# A minibinder against a putative pterin-4-alpha-carbinolamine dehydratase

A histidine, the second of an adjacent pair in a loop, marks one end of the binding site on this putative pterin-4-alpha-carbinolamine dehydratase from Micrococcales. Beyond it runs an exposed strand, and alongside lies a helical surface, largely nonpolar but ending in a glutamate. The binder is an 84-residue miniprotein.

Target sequence: MTAFTGQELTDTLNDKGLTDWKPQGDAIGTRLLTGDFATGLDLVNKIGAAAEEAGHHPDITLTFPHVDIQLTSHDTGAVTERDLDLAGTISKLAASAGVKADPNAD

Starting design: DSSKKYRVEILIPLGDSSFSVKAIGPTKKHVKQLIEFAKNIFSADNRKKGKKVKSRAKSKDGKLYFILSNDDKVAGRVVIEEEN

Co-folded model of the target and the binder:
């Protein structure tokens, strides 16, 4: 299990095609443009099921009109492969729901 | 009821990690769905571990608390308060 920080994290996100996500301190984050609360809640339910299956869990802020998600591995204090794998799954779930991401949003 | 909005904070400890969800602006219907979400996550994790779960609700200082607990004193919570 490798911890990713700094430019290595940025390069790894690009190499893995995780363009929805950007570094945010010791984490990676994304903003999913869900448009309304019901769409966001449905997506959060699907993300919850995927997180439980993976044994790894994000921090989620569910609002109108977006859902913000952060991933990090608290045991290392950095982003690891578990974070990157779940980020990919979350991006696929969002895409399946027709939800676009804005990783540059603060 | 349809005009009232809420703030909901969910924290579910799951061993080495926790599931944290903060929801701003849900209606009462969506608050009920968030409570069920929290119950389902906590129950699924504890069922895999062979643990029994229970929940209780209480109101304090204008907030509604749903406490989710298992046999080992592990507790998650859902905190609900009305937005203005």
């Amino acid at each position: 299990m490798t911890a990713f920080t700094g430019q290595e994290l940025t390069d790894t996100l690009n190499d893995k095609g995780l363009t929805d996500w950007k570094p945010q301190g010791d984490a990676i984050g994304t903003r999913l443009l869900t448009g309304d609360f019901a769409t966001g809640l449905d997506l959060v339910n699907k993300i919850g099921a995927a997180a439980e299956e993976a044994g790894h869990h994000p921090d989620i802020t569910l609002t109108f009109p977006h859902v913000d998600i952060q991933l990090t591995s608290h045991d290392t204090g950095a982003v690891t492969e578990r974070d990157l794998d779940l980020a990919g799954t979350i991006s696929k779930l969002a895409a399946s729901a027709g939800v676009k991401a804005d990783p540059n949003a603060d | 009821d349809s005009s009232k909005k809420y703030r909901v904070e969910i924290l579910i400890p799951l061993g080495d990690s926790s599931f944290s969800v903060k929801a701003i602006g849900p209606t009462k219907k969506h608050v009920k769905q968030l409570i069920e979400f929290a119950k389902n996550i906590f129950s699924a994790d504890n069922r895999k571990k062979g643990k029994k779960v229970k929940s209780r609700a209480k109101s304090k200082d204008g907030k509604l608390y749903f406490i989710l607990s298992n046999d080992d004193k592990v507790a998650g919570r859902v905190v609900i308060e009305e937005e203005n």

None of these binders has been made or assayed, so the structures and the effects on binding are all computational predictions.

The binder's second strand pairs with the target's strand through backbone hydrogen bonds to Ile60 and Leu62, and its Ser17 and Phe19 meet the loop histidine, His57. The binder's first helix lies against the target from Phe37 to Glu52. Each step applies a mutation to the best design so far and is compared with that design.

Step 1. F19Y is predicted to weaken binding. The binder's Phe19, on the second strand, rests against the target's Gly48, His57, Pro58 and Ile60. Tyrosine hydrogen-bonds to the backbone of Val44 and Gly48 but loses touch with His57 and Pro58. The new bonds apparently do not repay the cost of placing a hydroxyl in this largely nonpolar spot, and Phe19 stays.

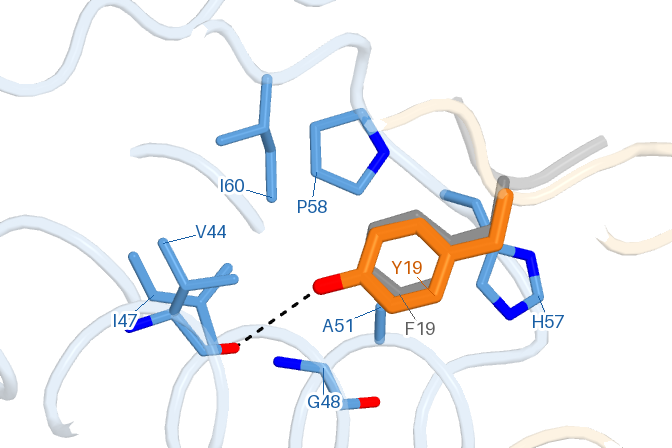
F19Y near the target's Val44, Gly48, His57, Pro58 and Ile60, with the old side chain gray, the new one orange and target residues blue. In every panel, a dashed line is a polar contact in that particular model; the discussion ignores those that don't recur across predictions.

Step 2. With S17D, predicted affinity increases. The binder's Ser17 hydrogen-bonds to the target's His57. Aspartate keeps that bond, adds one to the histidine's backbone and nestles against the residue, while the binder's Ile41 and Lys48 gain contacts with Glu52. A short carboxylate seems well suited to the hydrogen-bond donors of this loop. The mutation is carried forward.

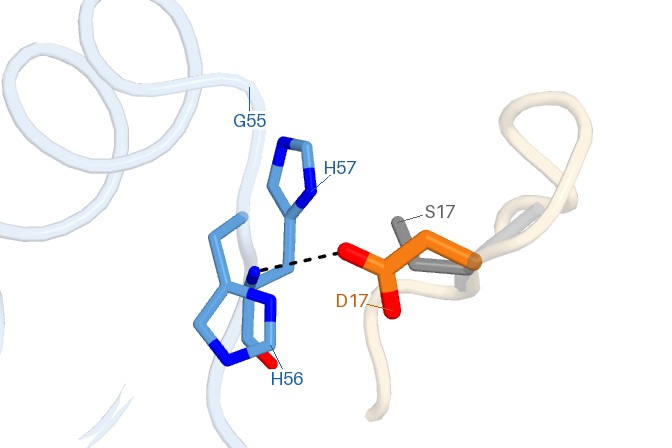
S17D beside the target's Gly55, His56 and His57.

Step 3. F19Y, now in the presence of Asp17, is expected to reduce affinity. Tyrosine keeps the contacts of the phenylalanine and hydrogen-bonds to the backbone of the target's Gly48. However, the binder's Phe37 and Ile41 lose contact with Gly48, and its Lys48 loses the bond to the Glu52 backbone. Accommodating the hydroxyl may disturb the neighboring helix, and the mutation is dropped.

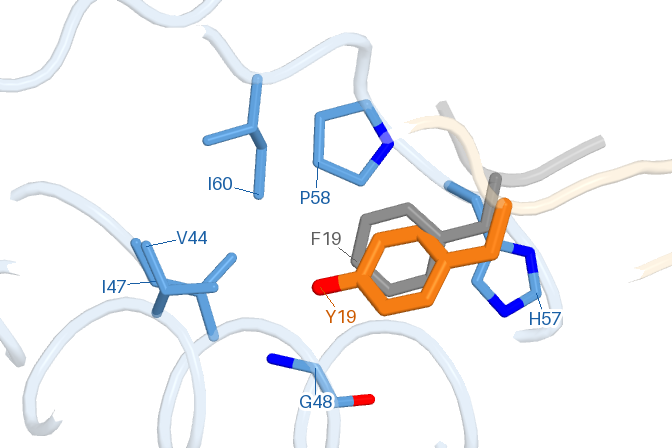
F19Y among the target's Val44, Gly48, His57, Pro58 and Ile60.

Step 4. The F19T variant is predicted to bind more weakly. Threonine reaches only the target's His57, giving up Gly48, Pro58 and Ile60. The binder's Ser20 gains a hydrogen bond to Asp59, but its Ile41 comes away from Glu52. A short, polar side chain probably leaves too much of this surface uncovered, so Phe19 remains.

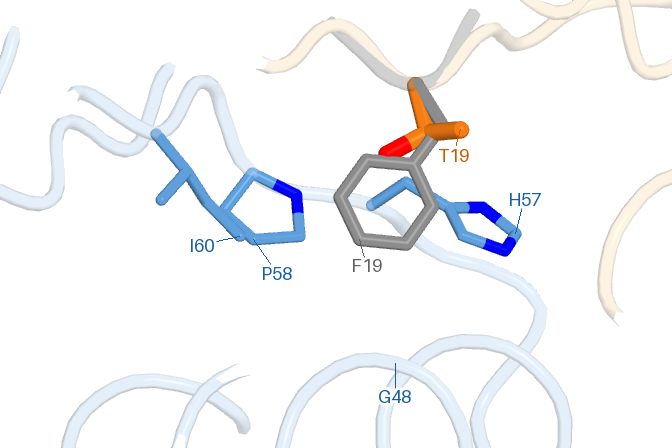
F19T with the target's Gly48, His57, Pro58 and Ile60.

Step 5. I24T leaves predicted affinity about the same. The binder's Ile24 pairs with the target's Leu62 through its backbone and leans on Thr63 with its side chain. Threonine keeps the pairing and loses the Thr63 contact, which suggests that the backbone does most of the work here. Ile24 is retained.

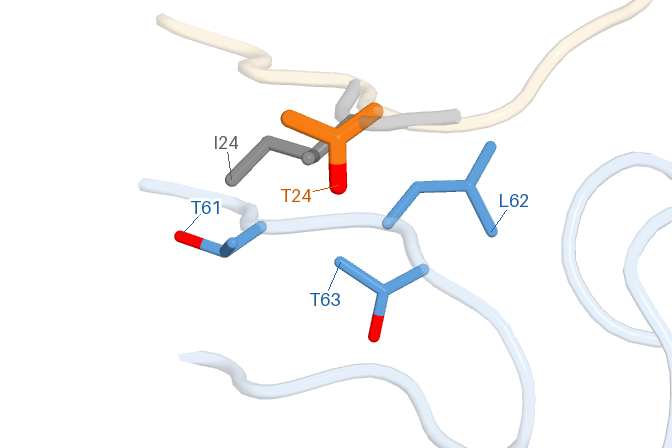
I24T opposite the target's Thr61, Leu62 and Thr63.

Step 6. F19M is expected to enhance affinity. Methionine holds on to the target's His57 and Pro58 but gives up Gly48 and Ile60, and the binder's Ala23 loses contact with the target's Phe37. The binder's Ser20 gains a hydrogen bond to Asp59, though it also did so with threonine at position 19. The contacts alone do not explain the result; a long, flexible, nonpolar chain may simply fit more easily than a rigid ring. Met19 joins the best design so far.

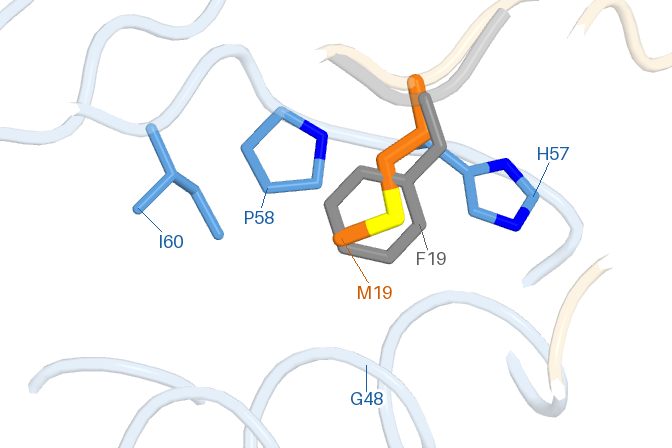
F19M near the target's Gly48, His57, Pro58 and Ile60.

Step 7. Predicted affinity is essentially unchanged by K49R. Neither lysine nor arginine at this position on the binder's first helix makes a lasting contact with the target. The binder's Asp45 settles against Glu52, to no evident benefit, and the mutation is not kept.

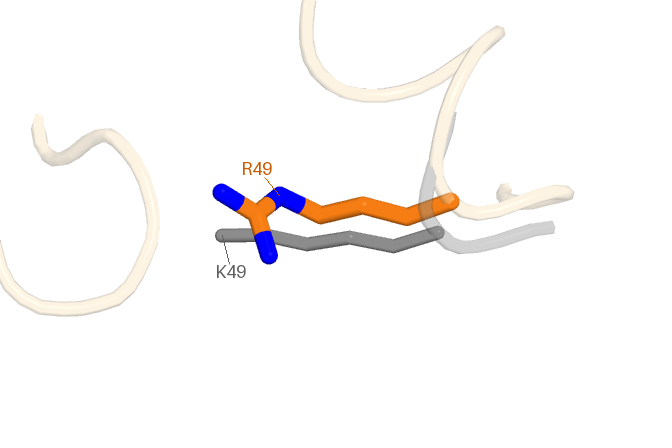
K49R, with no target residue close enough to be drawn.

Step 8. With A23H, the design is predicted to bind much more weakly. The binder's Ala23, within the paired strand, touches the target's Leu62. Histidine adds contact with the target's Phe37 and a hydrogen bond to the Leu62 backbone. But the binder's Ile24 loses both its backbone bond to Leu62 and its contact with Thr63, and Met19 leaves Pro58. The bulky ring probably pries the strands apart, and Ala23 stays.

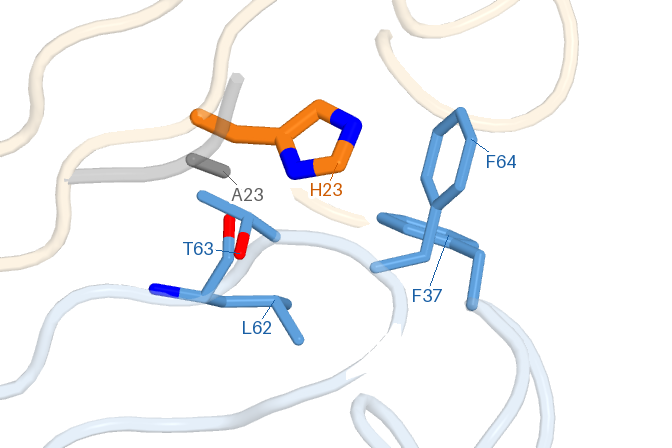
A23H beside the target's Phe37, Leu62, Thr63 and Phe64.

Step 9. S18F lowers predicted affinity. The binder's Ser18 only grazes the target's His57, Pro58 and His74. Phenylalanine lies against His74, but the neighboring Asp17 no longer sits snugly against His57. The large ring may gain a peripheral contact at the expense of a more useful one, and it is set aside.

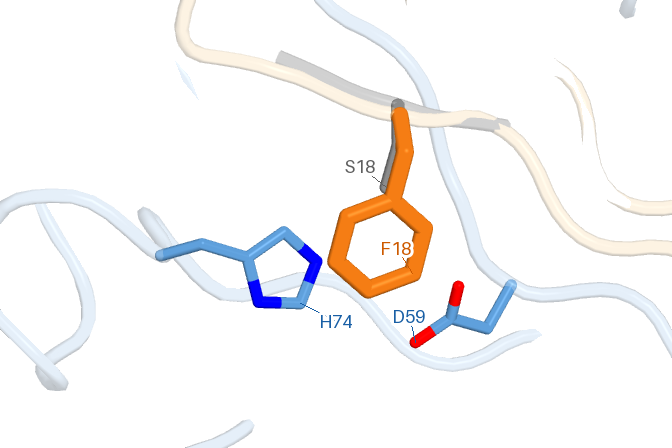
S18F near the target's Asp59 and His74.

Step 10. S18P is predicted to bind about as tightly as the best design so far. Proline also reaches the target's His74, without displacing Asp17, and the binder's Ala23 regains the target's Phe37. A compact residue seems to be tolerated here, but touching His74 brings no apparent reward. Ser18 remains.

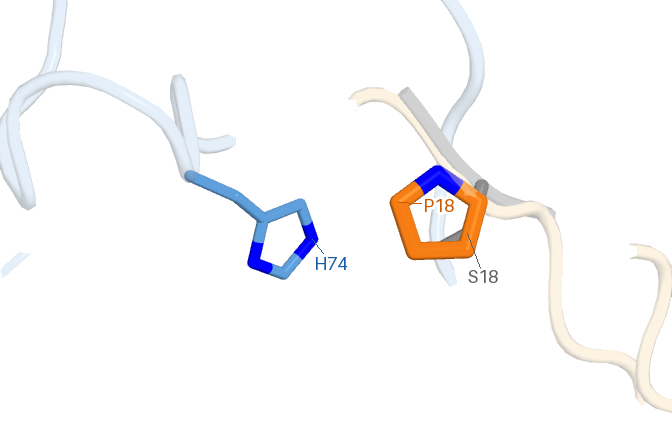
S18P next to the target's His74.

Step 11. The P26A variant is predicted to bind more tightly. Proline and alanine at this position, late in the binder's second strand, both rest against the target's Phe37, so the contacts do not account for the gain. One possibility is that removing the proline ring lets the backbone relax. Ala26 is carried forward.

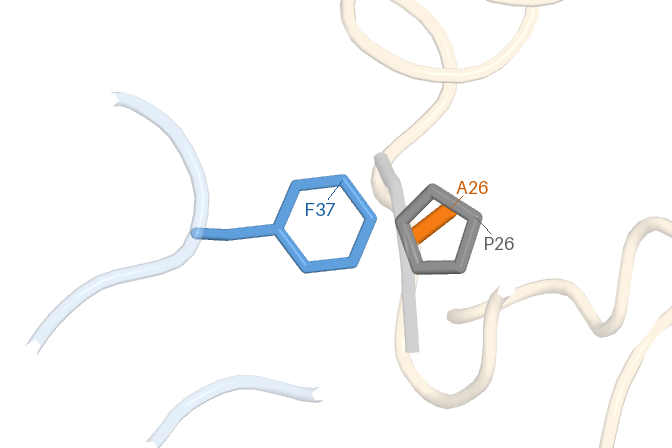
P26A against the target's Phe37.

Step 12. M19F, a return to the original residue, is expected to reduce affinity. The ring adds the target's Gly48 and Ile60 to the His57 and Pro58 contacts of methionine, while the binder's Ser20 trades its hydrogen bond to Asp59 for simple contact. Touching more of the target need not mean a better fit, and Met19 is kept.

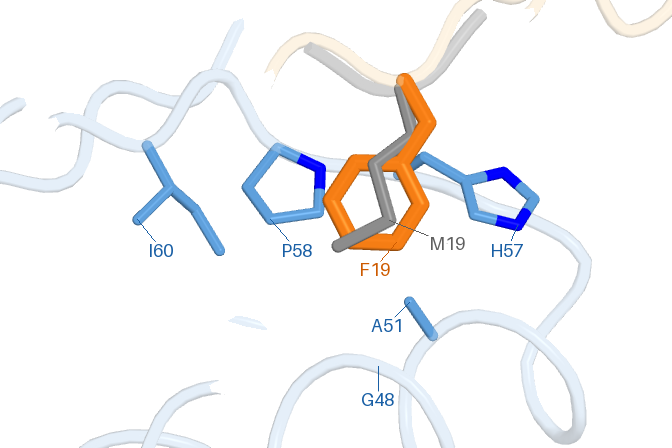
M19F among the target's Gly48, Ala51, His57, Pro58 and Ile60.

Step 13. S18P, this time alongside Ala26, makes little difference to predicted affinity. Where serine brushes the target's His57 and Pro58, proline meets His74, and the binder's Asp17 picks up a hydrogen bond to His56. These additions yield no clear advantage, so Ser18 stays.

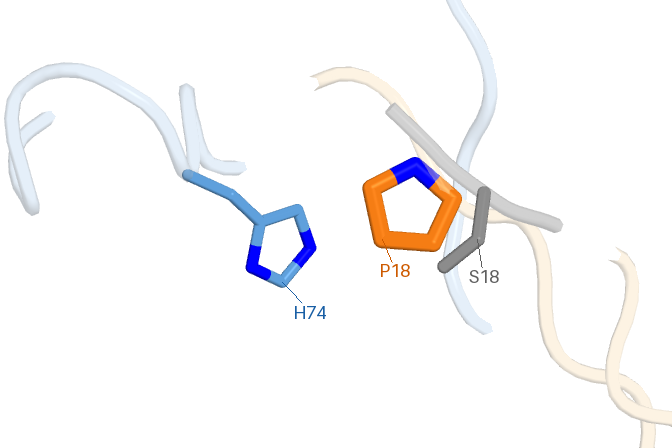
S18P with the target's His74.

Step 14. With H30Y, predicted affinity holds roughly steady. His30, early in the binder's first helix, lies against the target's Phe37. Tyrosine extends that contact to Ala38 and Leu41. This edge of the interface seems to accept either ring without rewarding the extra coverage, and His30 is retained.

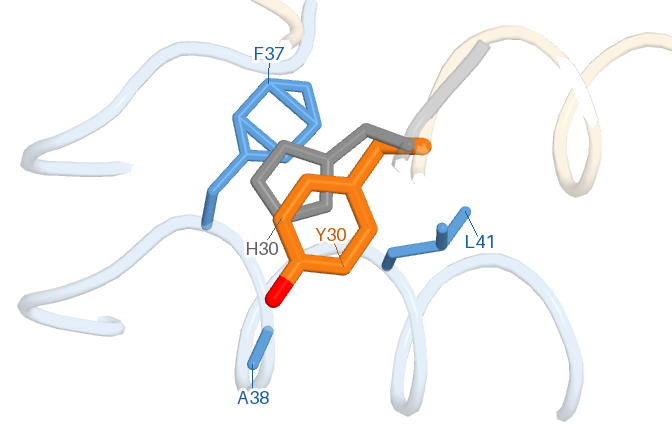
H30Y near the target's Phe37, Ala38 and Leu41.

Step 15. D45H increases predicted affinity. Asp45, on the binder's first helix, places a negative charge close to the target's Glu52. Histidine removes that charge, lies against the glutamate and hydrogen-bonds to it, probably turning repulsion into attraction. The binder's Lys48 loses its bond to the Glu52 backbone, but the strand gains contacts: Asp17 bonds to His56, Met19 reaches Gly48, and Ser20 pairs with the Pro58 backbone. His45 is carried forward.

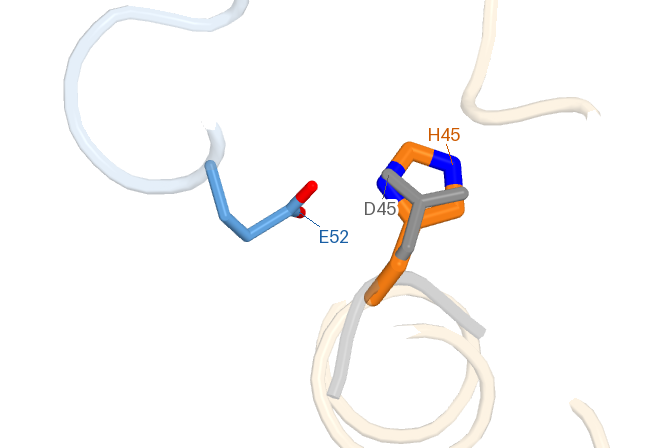
D45H facing the target's Glu52.

Step 16. L34A is expected to reduce affinity sharply. Leu34, on the binder's first helix, presses against the target's Leu41, which alanine can scarcely reach. The backbone bond between the binder's Ser20 and the target's Pro58 is also lost. Shortening the side chain probably leaves a cavity in the nonpolar heart of the interface, and Leu34 stays.

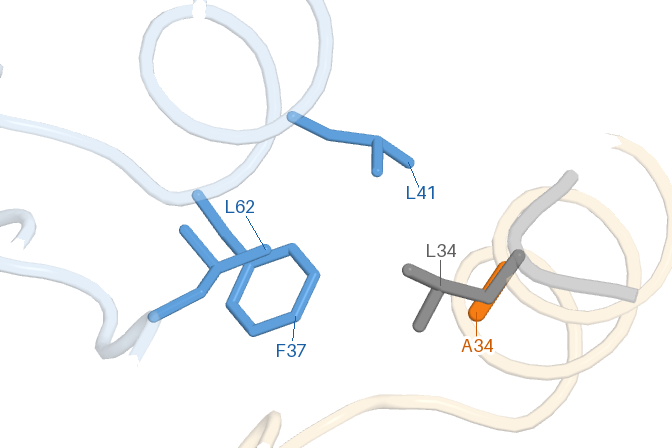
L34A near the target's Phe37, Leu41 and Leu62.

Step 17. M19F, tried with His45 in place, is predicted to bind more weakly. Methionine now reaches the target's Gly48, His57 and Pro58, so the ring adds only Ile60. Meanwhile the binder's Asp17 loses its bond to His56, and Ser20 loses its bonds to Pro58 and Asp59. The rigid ring may keep this end of the strand from seating closely. Met19 remains.

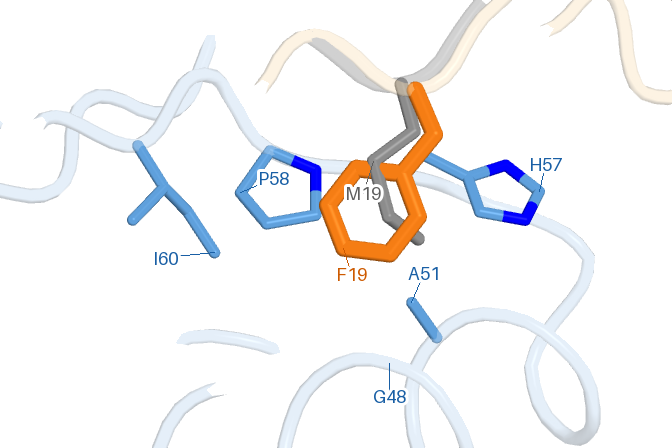
M19F beside the target's Gly48, Ala51, His57, Pro58 and Ile60.

Step 18. K49R has no appreciable effect on predicted affinity. Unlike Lys49, which makes no steady contact, arginine forms a salt bridge with the target's Glu52, but the binder's Lys48 loses its own. One cation appears merely to replace another, and the mutation is not adopted.

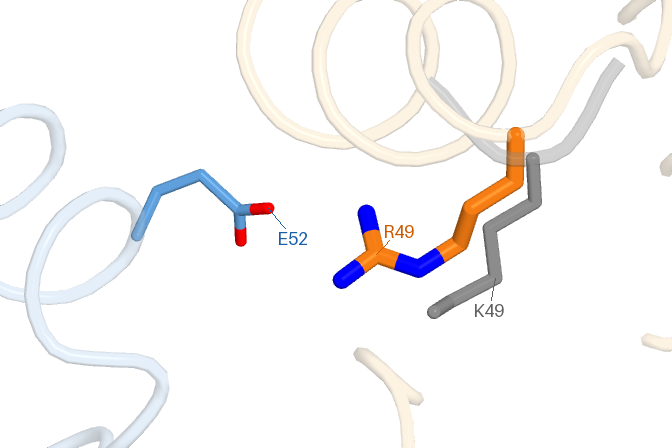
K49R near the target's Glu52.

Step 19. With D17Q, predicted affinity decreases steeply. The binder's Asp17 hydrogen-bonds to the target's His56 and to both the side chain and backbone of His57. Glutamine bonds to His56 and to the backbone of Gly55 and His57, but loses the bond and close contact with the His57 side chain. The binder's Ser20 also loses its pairing with Pro58. A longer, neutral side chain seems a poor match for this loop, and Asp17 is kept.

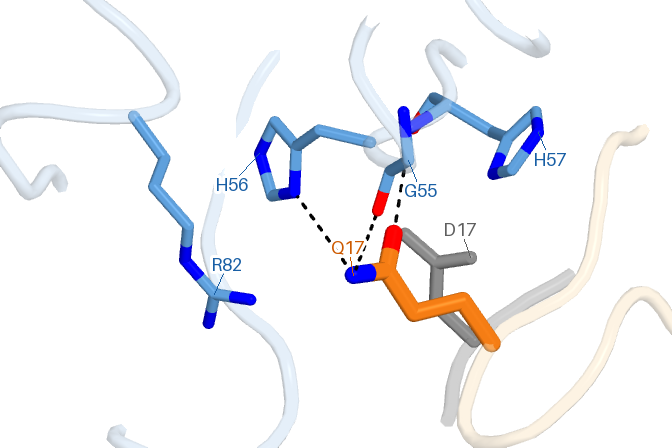
D17Q with the target's Gly55, His56, His57 and Arg82.

The best design overall is that of step 15, carrying S17D/F19M/P26A/D45H. It is predicted to bind much more tightly than the starting design, and its interface is modelled with confidence.

Final design: DSSKKYRVEILIPLGDDSMSVKAIGATKKHVKQLIEFAKNIFSAHNRKKGKKVKSRAKSKDGKLYFILSNDDKVAGRVVIEEEN

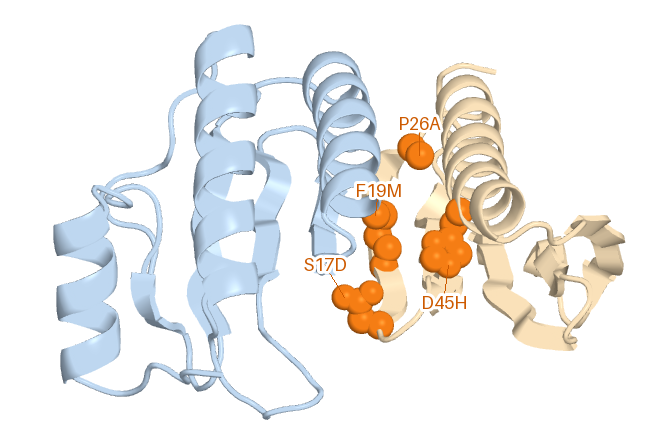
The whole final complex, with the target pale blue, the binder pale orange and the side chains that differ from the start as orange spheres.

The predictions favor a binder whose strand pairs without interruption along the target's Pro58, Ile60 and Leu62. At the loop end, binder position 17 is best served by aspartate, which engages His56 and His57, and position 19 by methionine, flexible and nonpolar, in preference to phenylalanine, tyrosine or threonine. Farther along, alanine is favored over histidine at position 23 and over proline at position 26, both beside the target's Phe37.

On the binder's helix, the predictions favor a substantial nonpolar side chain, leucine, at position 34 against the target's Leu41. At position 45 they favor a hydrogen-bond donor such as histidine for Glu52, with Lys48 supplying a salt bridge. The features to avoid are a negative charge facing Glu52, a shortened side chain at 34, a long neutral one at 17, and bulky rings at 18, 19 or 23. The substitutions tried at 24, 30 and 49 matter little, and added contacts offer no predicted benefit when they come at the cost of the strand pairing or the hold on His57.